The binder covers a surface of human CHCHD7 (coiled-coil-helix-coiled-coil-helix domain-containing protein 7) made up of two helices, the loop that joins them and a helical stretch near the N terminus. It is an antibody Fv with two chains, VH and VL, and residues are numbered sequentially along each chain. All structures and effects on binding described here are computational predictions, not laboratory measurements.

Target sequence: MPSVTQRLRDPDINPCLSESDASTRCLDENNYDRERCSTYFLRYKNCRRFWNSIVMQRRKNGVKPFMPTAAERDEILRAVGNMPY

Starting design: VH: EVQLVESGAEVKKPGSSVKVSCKASGGTFSSYNISWVRQAPGQGPEWMGMIIPAFIKALYAQKFQGRVTITADDFAGTVYMELSSLRSEDTAMYYCARQRWQKFYYFDVWGKGTTVTVSS VL: QSVLTQPPSVSAAPGQKVTISCSGSSSNIGNNYVNWYQQLPGTAPKLLIYDNNKRPSGIPDRFSGSKSGTSATLGITGLQTGDEANYYCGTWDRSHYAGVVFGGGTKLTVL

Co-folded model of the target and the binder:
Amino acid sequence: MPSVTQRLRDPDINPCLSESDASTRCLDENNYDRERCSTYFLRYKNCRRFWNSIVMQRRKNGVKPFMPTAAERDEILRAVGNMPY
Amino acid sequence: EVQLVESGAEVKKPGSSVKVSCKASGGTFSSYNISWVRQAPGQGPEWMGMIIPAFIKALYAQKFQGRVTITADDFAGTVYMELSSLRSEDTAMYYCARQRWQKFYYFDVWGKGTTVTVSS
Amino acid sequence: QSVLTQPPSVSAAPGQKVTISCSGSSSNIGNNYVNWYQQLPGTAPKLLIYDNNKRPSGIPDRFSGSKSGTSATLGITGLQTGDEANYYCGTWDRSHYAGVVFGGGTKLTVL
Repeated sequence: MPSVTQRLRDPDINPCLSESDASTRCLDENNYDRERCSTYFLRYKNCRRFWNSIVMQRRKNGVKPFMPTAAERDEILRAVGNMPY
Repeated sequence: EVQLVESGAEVKKPGSSVKVSCKASGGTFSSYNISWVRQAPGQGPEWMGMIIPAFIKALYAQKFQGRVTITADDFAGTVYMELSSLRSEDTAMYYCARQRWQKFYYFDVWGKGTTVTVSS
Repeated sequence: QSVLTQPPSVSAAPGQKVTISCSGSSSNIGNNYVNWYQQLPGTAPKLLIYDNNKRPSGIPDRFSGSKSGTSATLGITGLQTGDEANYYCGTWDRSHYAGVVFGGGTKLTVL
């Protein structure tokens, strides 16, 4: 099985990869001062909330994969119009 | 309520490694980070490092850099700590403790701890 | 040596008040929130005070915390025999390597 690190770096599995990278970059650059990084954490949290809701809808409707691939997510975001996170 | 459960006690020889697991009994790690904290007999707690499972980002205390590895398995809901090149000074109670990832300065839930004994 | 300095022990009679000090530096207490943990004999630490002076649900208001400069103080009033424990301060340290640091602990005896 691929490692947890390999799975989380896979854009087809991790819909919030760029948001998590922005958050860790902020932490590293600010010596882990979380107050300076709260906006990045909020964006990551909202990203996870949005895609988890899509996963729940796809599970309910039997659509696989439950987490949309990177290409499918681009289509979904295009259809939403405004960035939901 | 979430409880943290560490794997069972270990007795190890100097120079070997130990890998301890930590599992949340009532949930997942999605909203929080896990730290490993040890406490030698009669001593205060000593922070070893943490993992932010959402980011697969680990941060280690300087004292343990190069000897400790903290990893997570999101499918198993489990965090692991591996400490290598064991010495008798590593004999301690080892705790996993959680913190909310946006507020990672304090530990609101602690495991019961597991003993690692290093002796010849 | 602990990064944060606490007195090794304090004692007082039931019903009385005690304070426990925690002394650090600008890289830790001076610029970060301080937390306190209670460790009853044979148990894991338990969060007692967070973010300098806030109490988690279930912690009575006779426990209080404060911070001034690079020092923090835990106050306990109305002492009970069940308060006999080790008490640890902890905070974030932002020196060369960021991380959590703790005090060495204070043993509270209720006489």

Each mutant is built from and compared with the reference, the best design so far, beginning with the starting design.

## Mutant 1: VH 53, 54 and 55

What happens with asparagine in place of VH Pro53, aspartate in place of VH Ala54 and histidine in place of VH Phe55?

Predicted affinity is lower. The substitutions make this part of CDR-H2 more polar, but neither design can be placed reliably on the target, so contacts cannot explain the result. The starting design remains the reference.

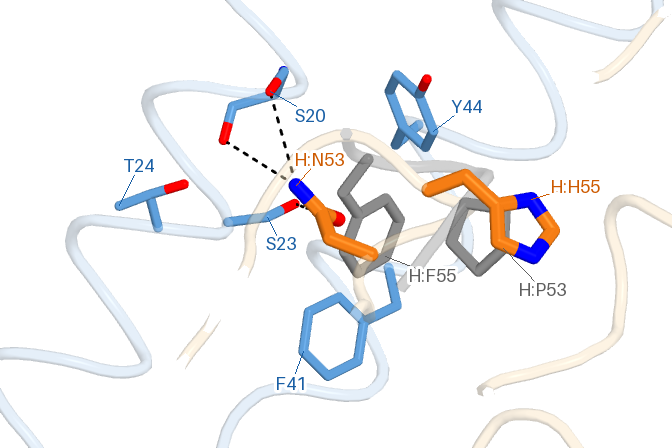
Asparagine in place of VH Pro53 and histidine in place of VH Phe55 are shown with the old binder laid onto the new pose, old side chains in gray, new ones in orange, and target Ser20, Ser23, Thr24, Phe41 and Tyr44 in blue. In every panel, a dashed line is a polar contact in that particular model; the text counts only contacts that most of the models share.

## Mutant 2: VH 33, 54 and 100

How does the design fare with alanine in place of VH Asn33, valine in place of VH Ala54 and aspartate in place of VH Arg100?

The combination is predicted to boost binding, and all three substitutions enter the reference. A previously uncertain binding position is now well defined. The backbone of VH Asp100 hydrogen-bonds to target Arg34, VH Val54 just brushes target Ser20 and Tyr44, and VH Ala33 makes no consistent contact. Removing a positive charge near Arg34 may relieve repulsion, though no substitution can be credited alone.

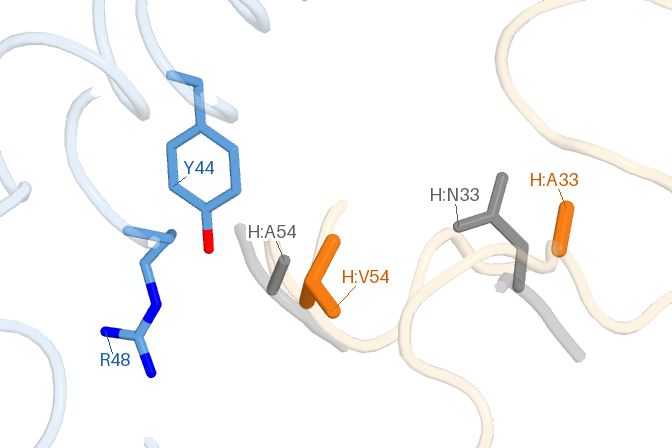
Valine in place of VH Ala54 and alanine in place of VH Asn33 appear with target Tyr44 and Arg48.

## Mutant 3: VH 57

What is the effect of glutamine in place of VH Lys57?

It is predicted to diminish binding sharply, so lysine stays. In the reference, this CDR-H2 residue lies against target Thr24 and Tyr32 and forms a salt bridge with target Asp28. The mutant has no dependable placement, plausibly because the shorter, neutral glutamine cannot supply that charge pair.

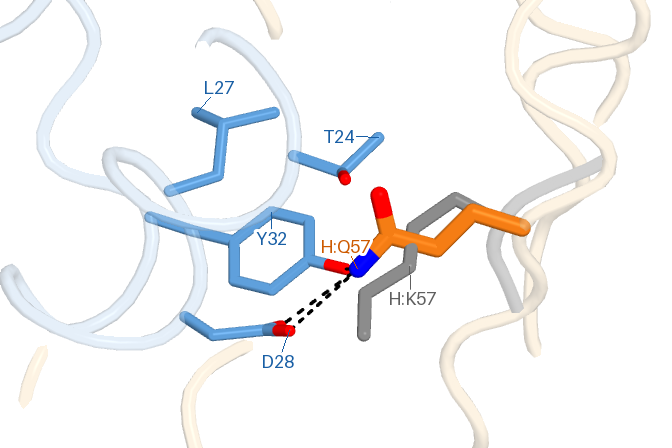
Glutamine in place of VH Lys57 is shown with target Thr24, Leu27, Asp28 and Tyr32.

## Mutant 4: valine at VH 102

Does valine in place of VH Gln102, in CDR-H3, help or hinder?

Predicted affinity is lower, and the reference is unchanged. Glutamine rests against target Phe41, whereas the valine complex is too uncertain to assign contacts. Although Phe41 is nonpolar, simply offering it a hydrophobic neighbor does not appear to be enough.

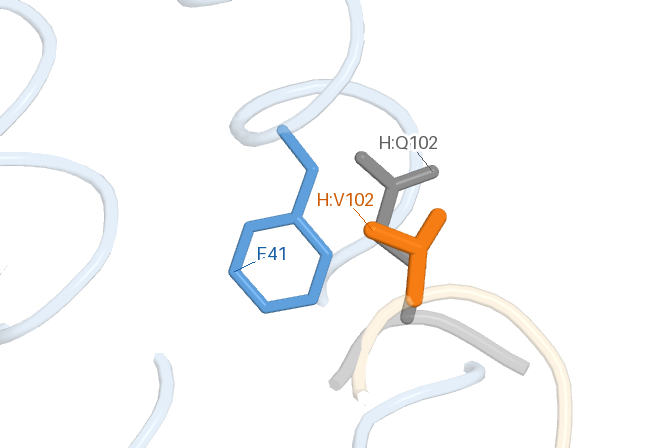
Valine in place of VH Gln102 is drawn with target Phe41.

## Mutant 5: histidine at VH 102

What about histidine in place of VH Gln102?

This substitution is also predicted to diminish binding and is not kept. The glutamine contact with target Phe41 again gives way to an uncertain complex. Histidine can form hydrogen bonds, but its rigid ring may fit this site poorly.

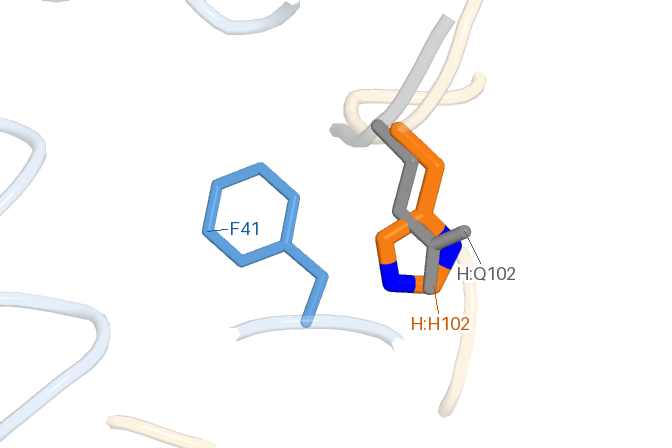
Histidine in place of VH Gln102 is drawn with target Phe41.

## Mutant 6: serine at VH 102

How does the design respond to serine in place of VH Gln102?

Predicted affinity is much higher, and this mutant becomes the reference. Serine keeps the contact with target Phe41 and adds a hydrogen bond to target Lys45, while neighboring VH Trp101 now also leans against Lys45. A small hydroxyl-bearing side chain probably lets CDR-H3 settle against this helix in a way that glutamine, valine and histidine do not.

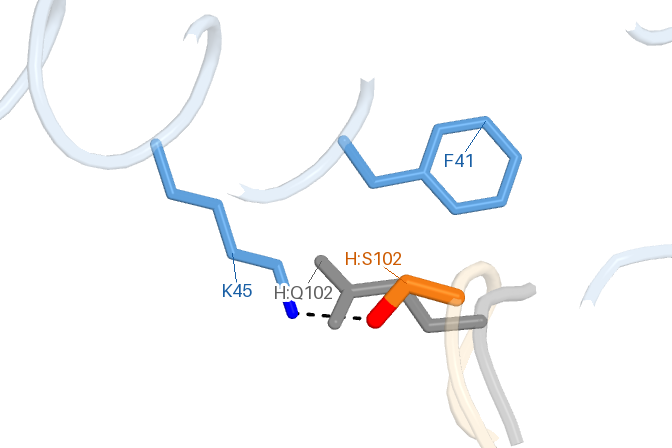
Serine in place of VH Gln102 appears with target Phe41 and Lys45.

## Mutant 7: VL 92

What follows from aspartate in place of VL Trp92, in CDR-L3?

Predicted affinity is far lower, so tryptophan is retained. Its broad ring sits against Tyr32 in the target's connecting loop, and with aspartate the binder cannot be positioned with confidence. A small, charged side chain is likely a poor replacement for that aromatic surface.

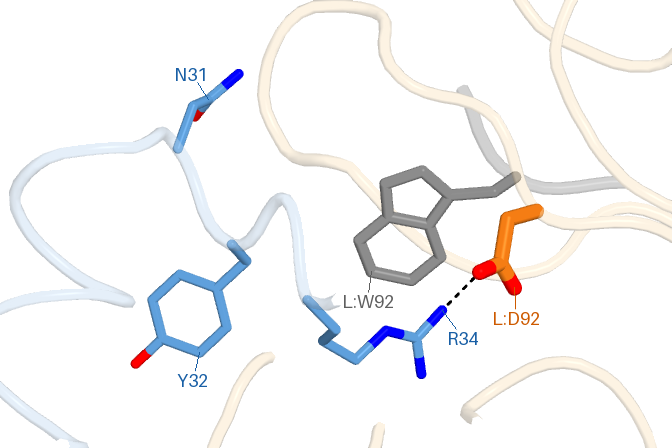
Aspartate in place of VL Trp92 is shown with target Asn31, Tyr32 and Arg34.

## Mutant 8: VH 57 revisited

With VH Ser102 now present, what does glutamine in place of VH Lys57 do?

Once more it is predicted to diminish binding greatly, and the reference stands. Lysine makes the same contacts with target Thr24, Tyr32 and Asp28, while the mutant again lacks a well-defined position. The gain in CDR-H3 apparently cannot make up for losing this lysine and its salt bridge.

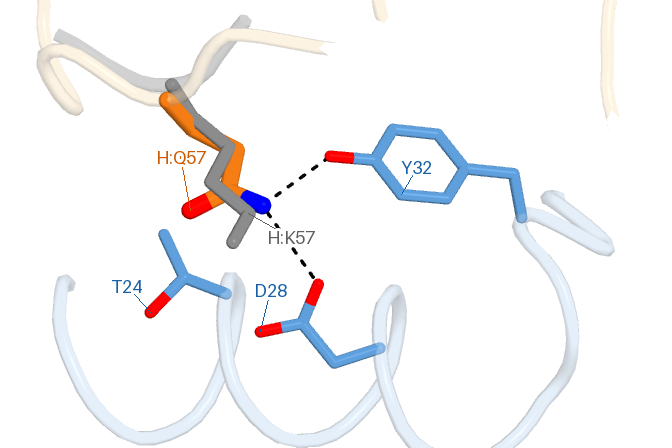
Glutamine in place of VH Lys57 appears with target Thr24, Asp28 and Tyr32.

## Mutant 9: VH 55

What changes with glutamine in place of VH Phe55?

Predicted affinity is much lower, and phenylalanine stays. Its ring spans two target helices, touching Ser20, Ser23 and Thr24 on one and Tyr44 on the other. Glutamine instead hydrogen-bonds to target Ser20 and Asp21 and lies against Asp21 and Thr24.

The binder also shifts. VH Ser31 gains a hydrogen bond to target Arg48, and VH Val54 meets target Leu8 and bonds through its backbone to target Arg9. Meanwhile, VH Ile56 loses target Val4 and Leu8, and VH Lys57 loses target Tyr32. The new hydrogen bonds seem unable to repay the lost packing.

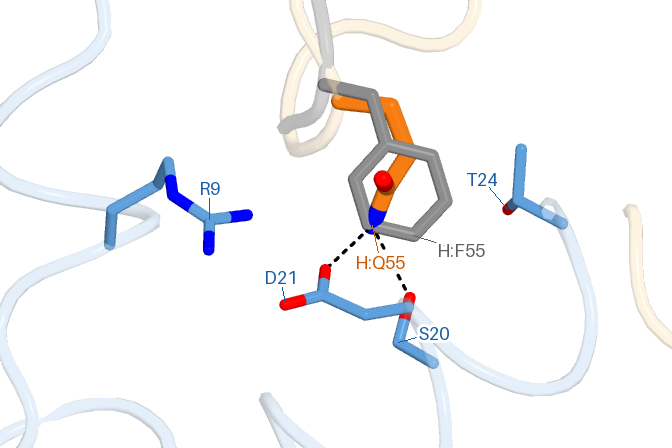
Glutamine in place of VH Phe55 is shown with target Arg9, Ser20, Asp21 and Thr24, with the old binder laid onto the new pose.

## Mutant 10: VH 50 and 55

What results from leucine in place of VH Met50 together with histidine in place of VH Phe55?

The pair is predicted to diminish binding severely, and neither is kept. In the reference, methionine touches target Tyr32 and phenylalanine bridges the two helices, but the mutant's contacts cannot be established. A smaller, more polar ring may serve that bridge poorly, although leucine could also be responsible.

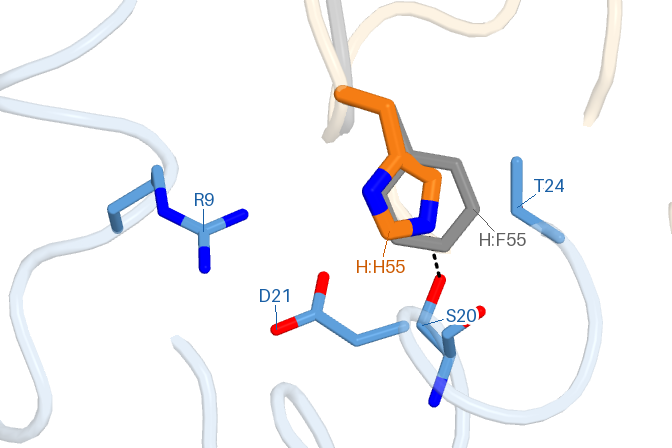
Histidine in place of VH Phe55 is drawn with target Arg9, Ser20, Asp21 and Thr24, with the old binder overlaid on the new pose.

## Mutant 11: VH 59 and 99

How do lysine in place of VH Leu59 and glutamate in place of VH Gln99 affect the design?

Together they are predicted to boost binding, and both join the reference. Lysine rests against target Tyr32, as leucine does. Where glutamine only grazes target Arg34, glutamate forms a salt bridge with it.

Nearby contacts rearrange. Target Arg34 gains hydrogen bonds from VH Tyr105 and the VH Lys103 backbone, while losing one from the VH Phe104 backbone and one between its own backbone and Tyr105. VH Phe104 now meets target Glu35, and VL Ala98 leaves target Asn31. The new charge pair is a plausible source of the gain, but neither substitution is tested alone.

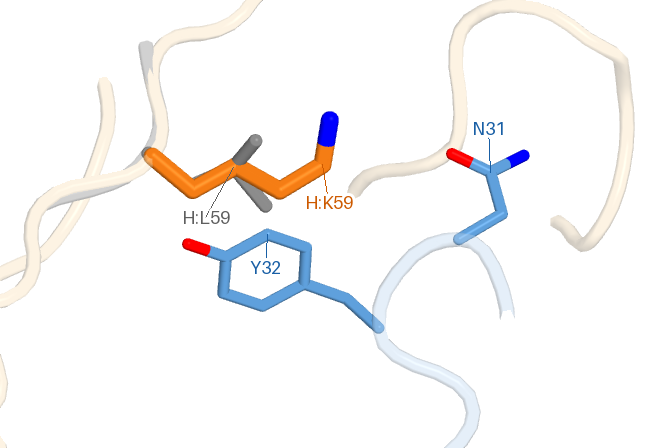
Lysine in place of VH Leu59 appears with target Asn31 and Tyr32.

## Mutant 12: VH 103

What does a charge reversal do, with glutamate in place of VH Lys103?

Predicted affinity is essentially unchanged, and the reference keeps lysine. A backbone hydrogen bond to target Arg34 is exchanged for a salt bridge with target Lys45. Elsewhere, VH Met50 switches from target Tyr32 to Arg34, VH Phe75 trades target Met1 for Val4 and Leu8, and VH Phe104 loses target Glu35. The gains and losses may simply cancel.

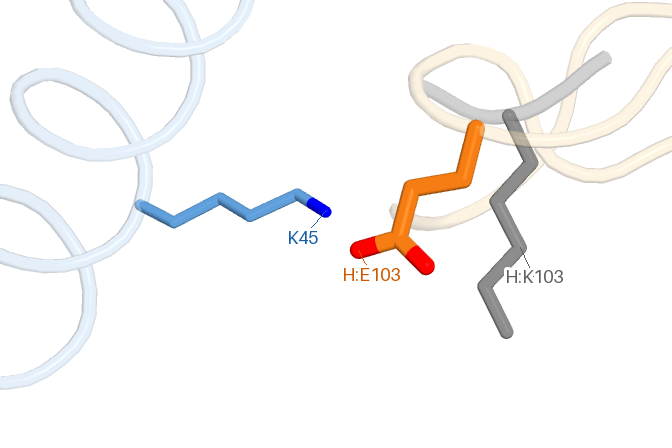
Glutamate in place of VH Lys103 is shown with target Lys45.

## Mutant 13: VH 102 and 103

What happens with tryptophan in place of VH Ser102 and glutamine in place of VH Lys103?

This mutant has lower predicted affinity and is set aside. Tryptophan touches target Phe41 and Lys45 but lacks serine's hydrogen bond, and glutamine makes no lasting contact. Target Arg34 loses its hydrogen bonds to the backbone at VH positions 100 and 103, while VH Met50 and Phe75 change partners as in the previous mutant. A bulky ring may unsettle CDR-H3, consistent with serine's earlier advantage, though glutamine's share is unknown.

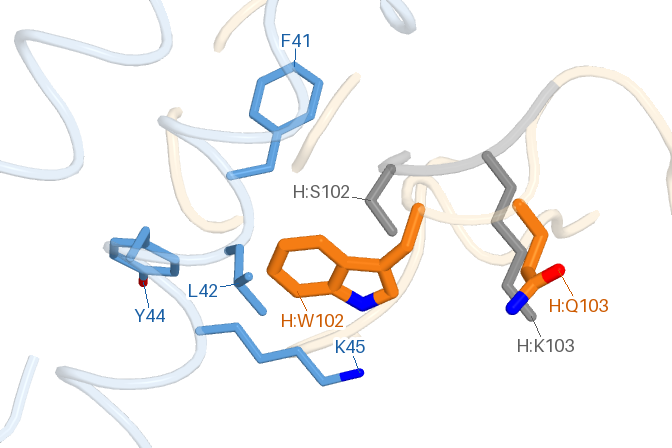
Tryptophan in place of VH Ser102 and glutamine in place of VH Lys103 appear with target Phe41, Leu42, Tyr44 and Lys45.

## Mutant 14: VH 55 and 105

How does the design fare with tryptophan in place of VH Phe55 and methionine in place of VH Tyr105?

Binding is predicted to stay about the same, and the reference holds. Tryptophan keeps phenylalanine's contacts and also reaches target Phe41. Methionine only skims target Arg34, whereas tyrosine lies against it and hydrogen-bonds to both it and the target Tyr32 backbone. VH Phe75 exchanges target Met1 for Val4, Leu8 and Ile13, VH Met50 loses target Tyr32, and VH Phe104 loses target Glu35. Broader packing may offset the lost bonds, or each substitution may matter little.

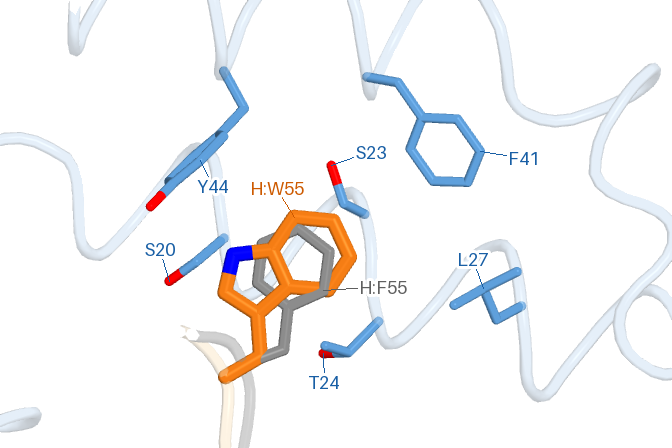
Tryptophan in place of VH Phe55 is drawn with target Ser20, Ser23, Thr24, Leu27, Phe41 and Tyr44.

## The best design and what the predictions favor

Mutant 11 is the best overall, with a confidently modelled interface and much higher predicted affinity than the starting design. It carries the new VH residues Ala33, Val54, Lys59, Glu99, Asp100 and Ser102, with VL unchanged.

Final design: VH: EVQLVESGAEVKKPGSSVKVSCKASGGTFSSYAISWVRQAPGQGPEWMGMIIPVFIKAKYAQKFQGRVTITADDFAGTVYMELSSLRSEDTAMYYCAREDWSKFYYFDVWGKGTTVTVSS VL: QSVLTQPPSVSAAPGQKVTISCSGSSSNIGNNYVNWYQQLPGTAPKLLIYDNNKRPSGIPDRFSGSKSGTSATLGITGLQTGDEANYYCGTWDRSHYAGVVFGGGTKLTVL

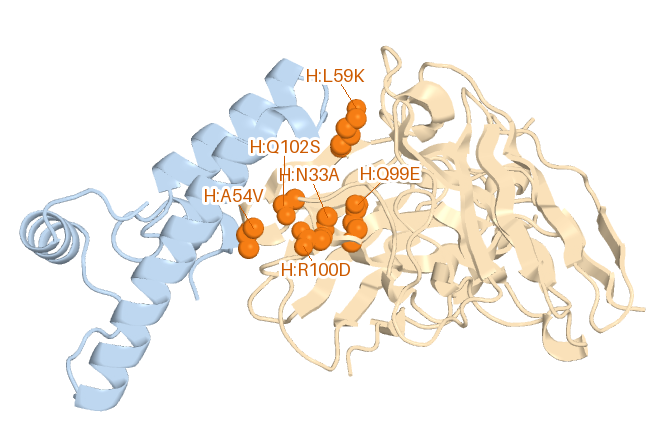
The whole final complex is shown with the target in pale blue, the binder in pale orange and side chains that differ from the start as orange spheres.

The predictions favor a binder that surrounds the target's connecting loop. Target Tyr32 suits a broad aromatic partner at VL 92, supported by VH Met50, Lys57 and Lys59. Target Arg34 suits a CDR-H3 that offers backbone hydrogen bonds and acidic residues at VH 99 and 100, though each acid is tested only alongside other substitutions. VL Arg94 adds salt bridges with target Asp33 and Glu35.

Along the helices, the predictions favor a positive charge at VH 57 facing target Asp28, a large hydrophobic ring at VH 55, and a small hydrogen-bonding side chain at VH 102 beside target Phe41 and Lys45. VH Trp101 lies on that same helix, while VH Ile56 and the VH framework residues Asp73 and Phe75 cover the N-terminal stretch. The predictions argue against neutralizing VH Lys57, putting polar side chains in place of VH Phe55 or VL Trp92, and crowding VH 102 with a residue larger than serine.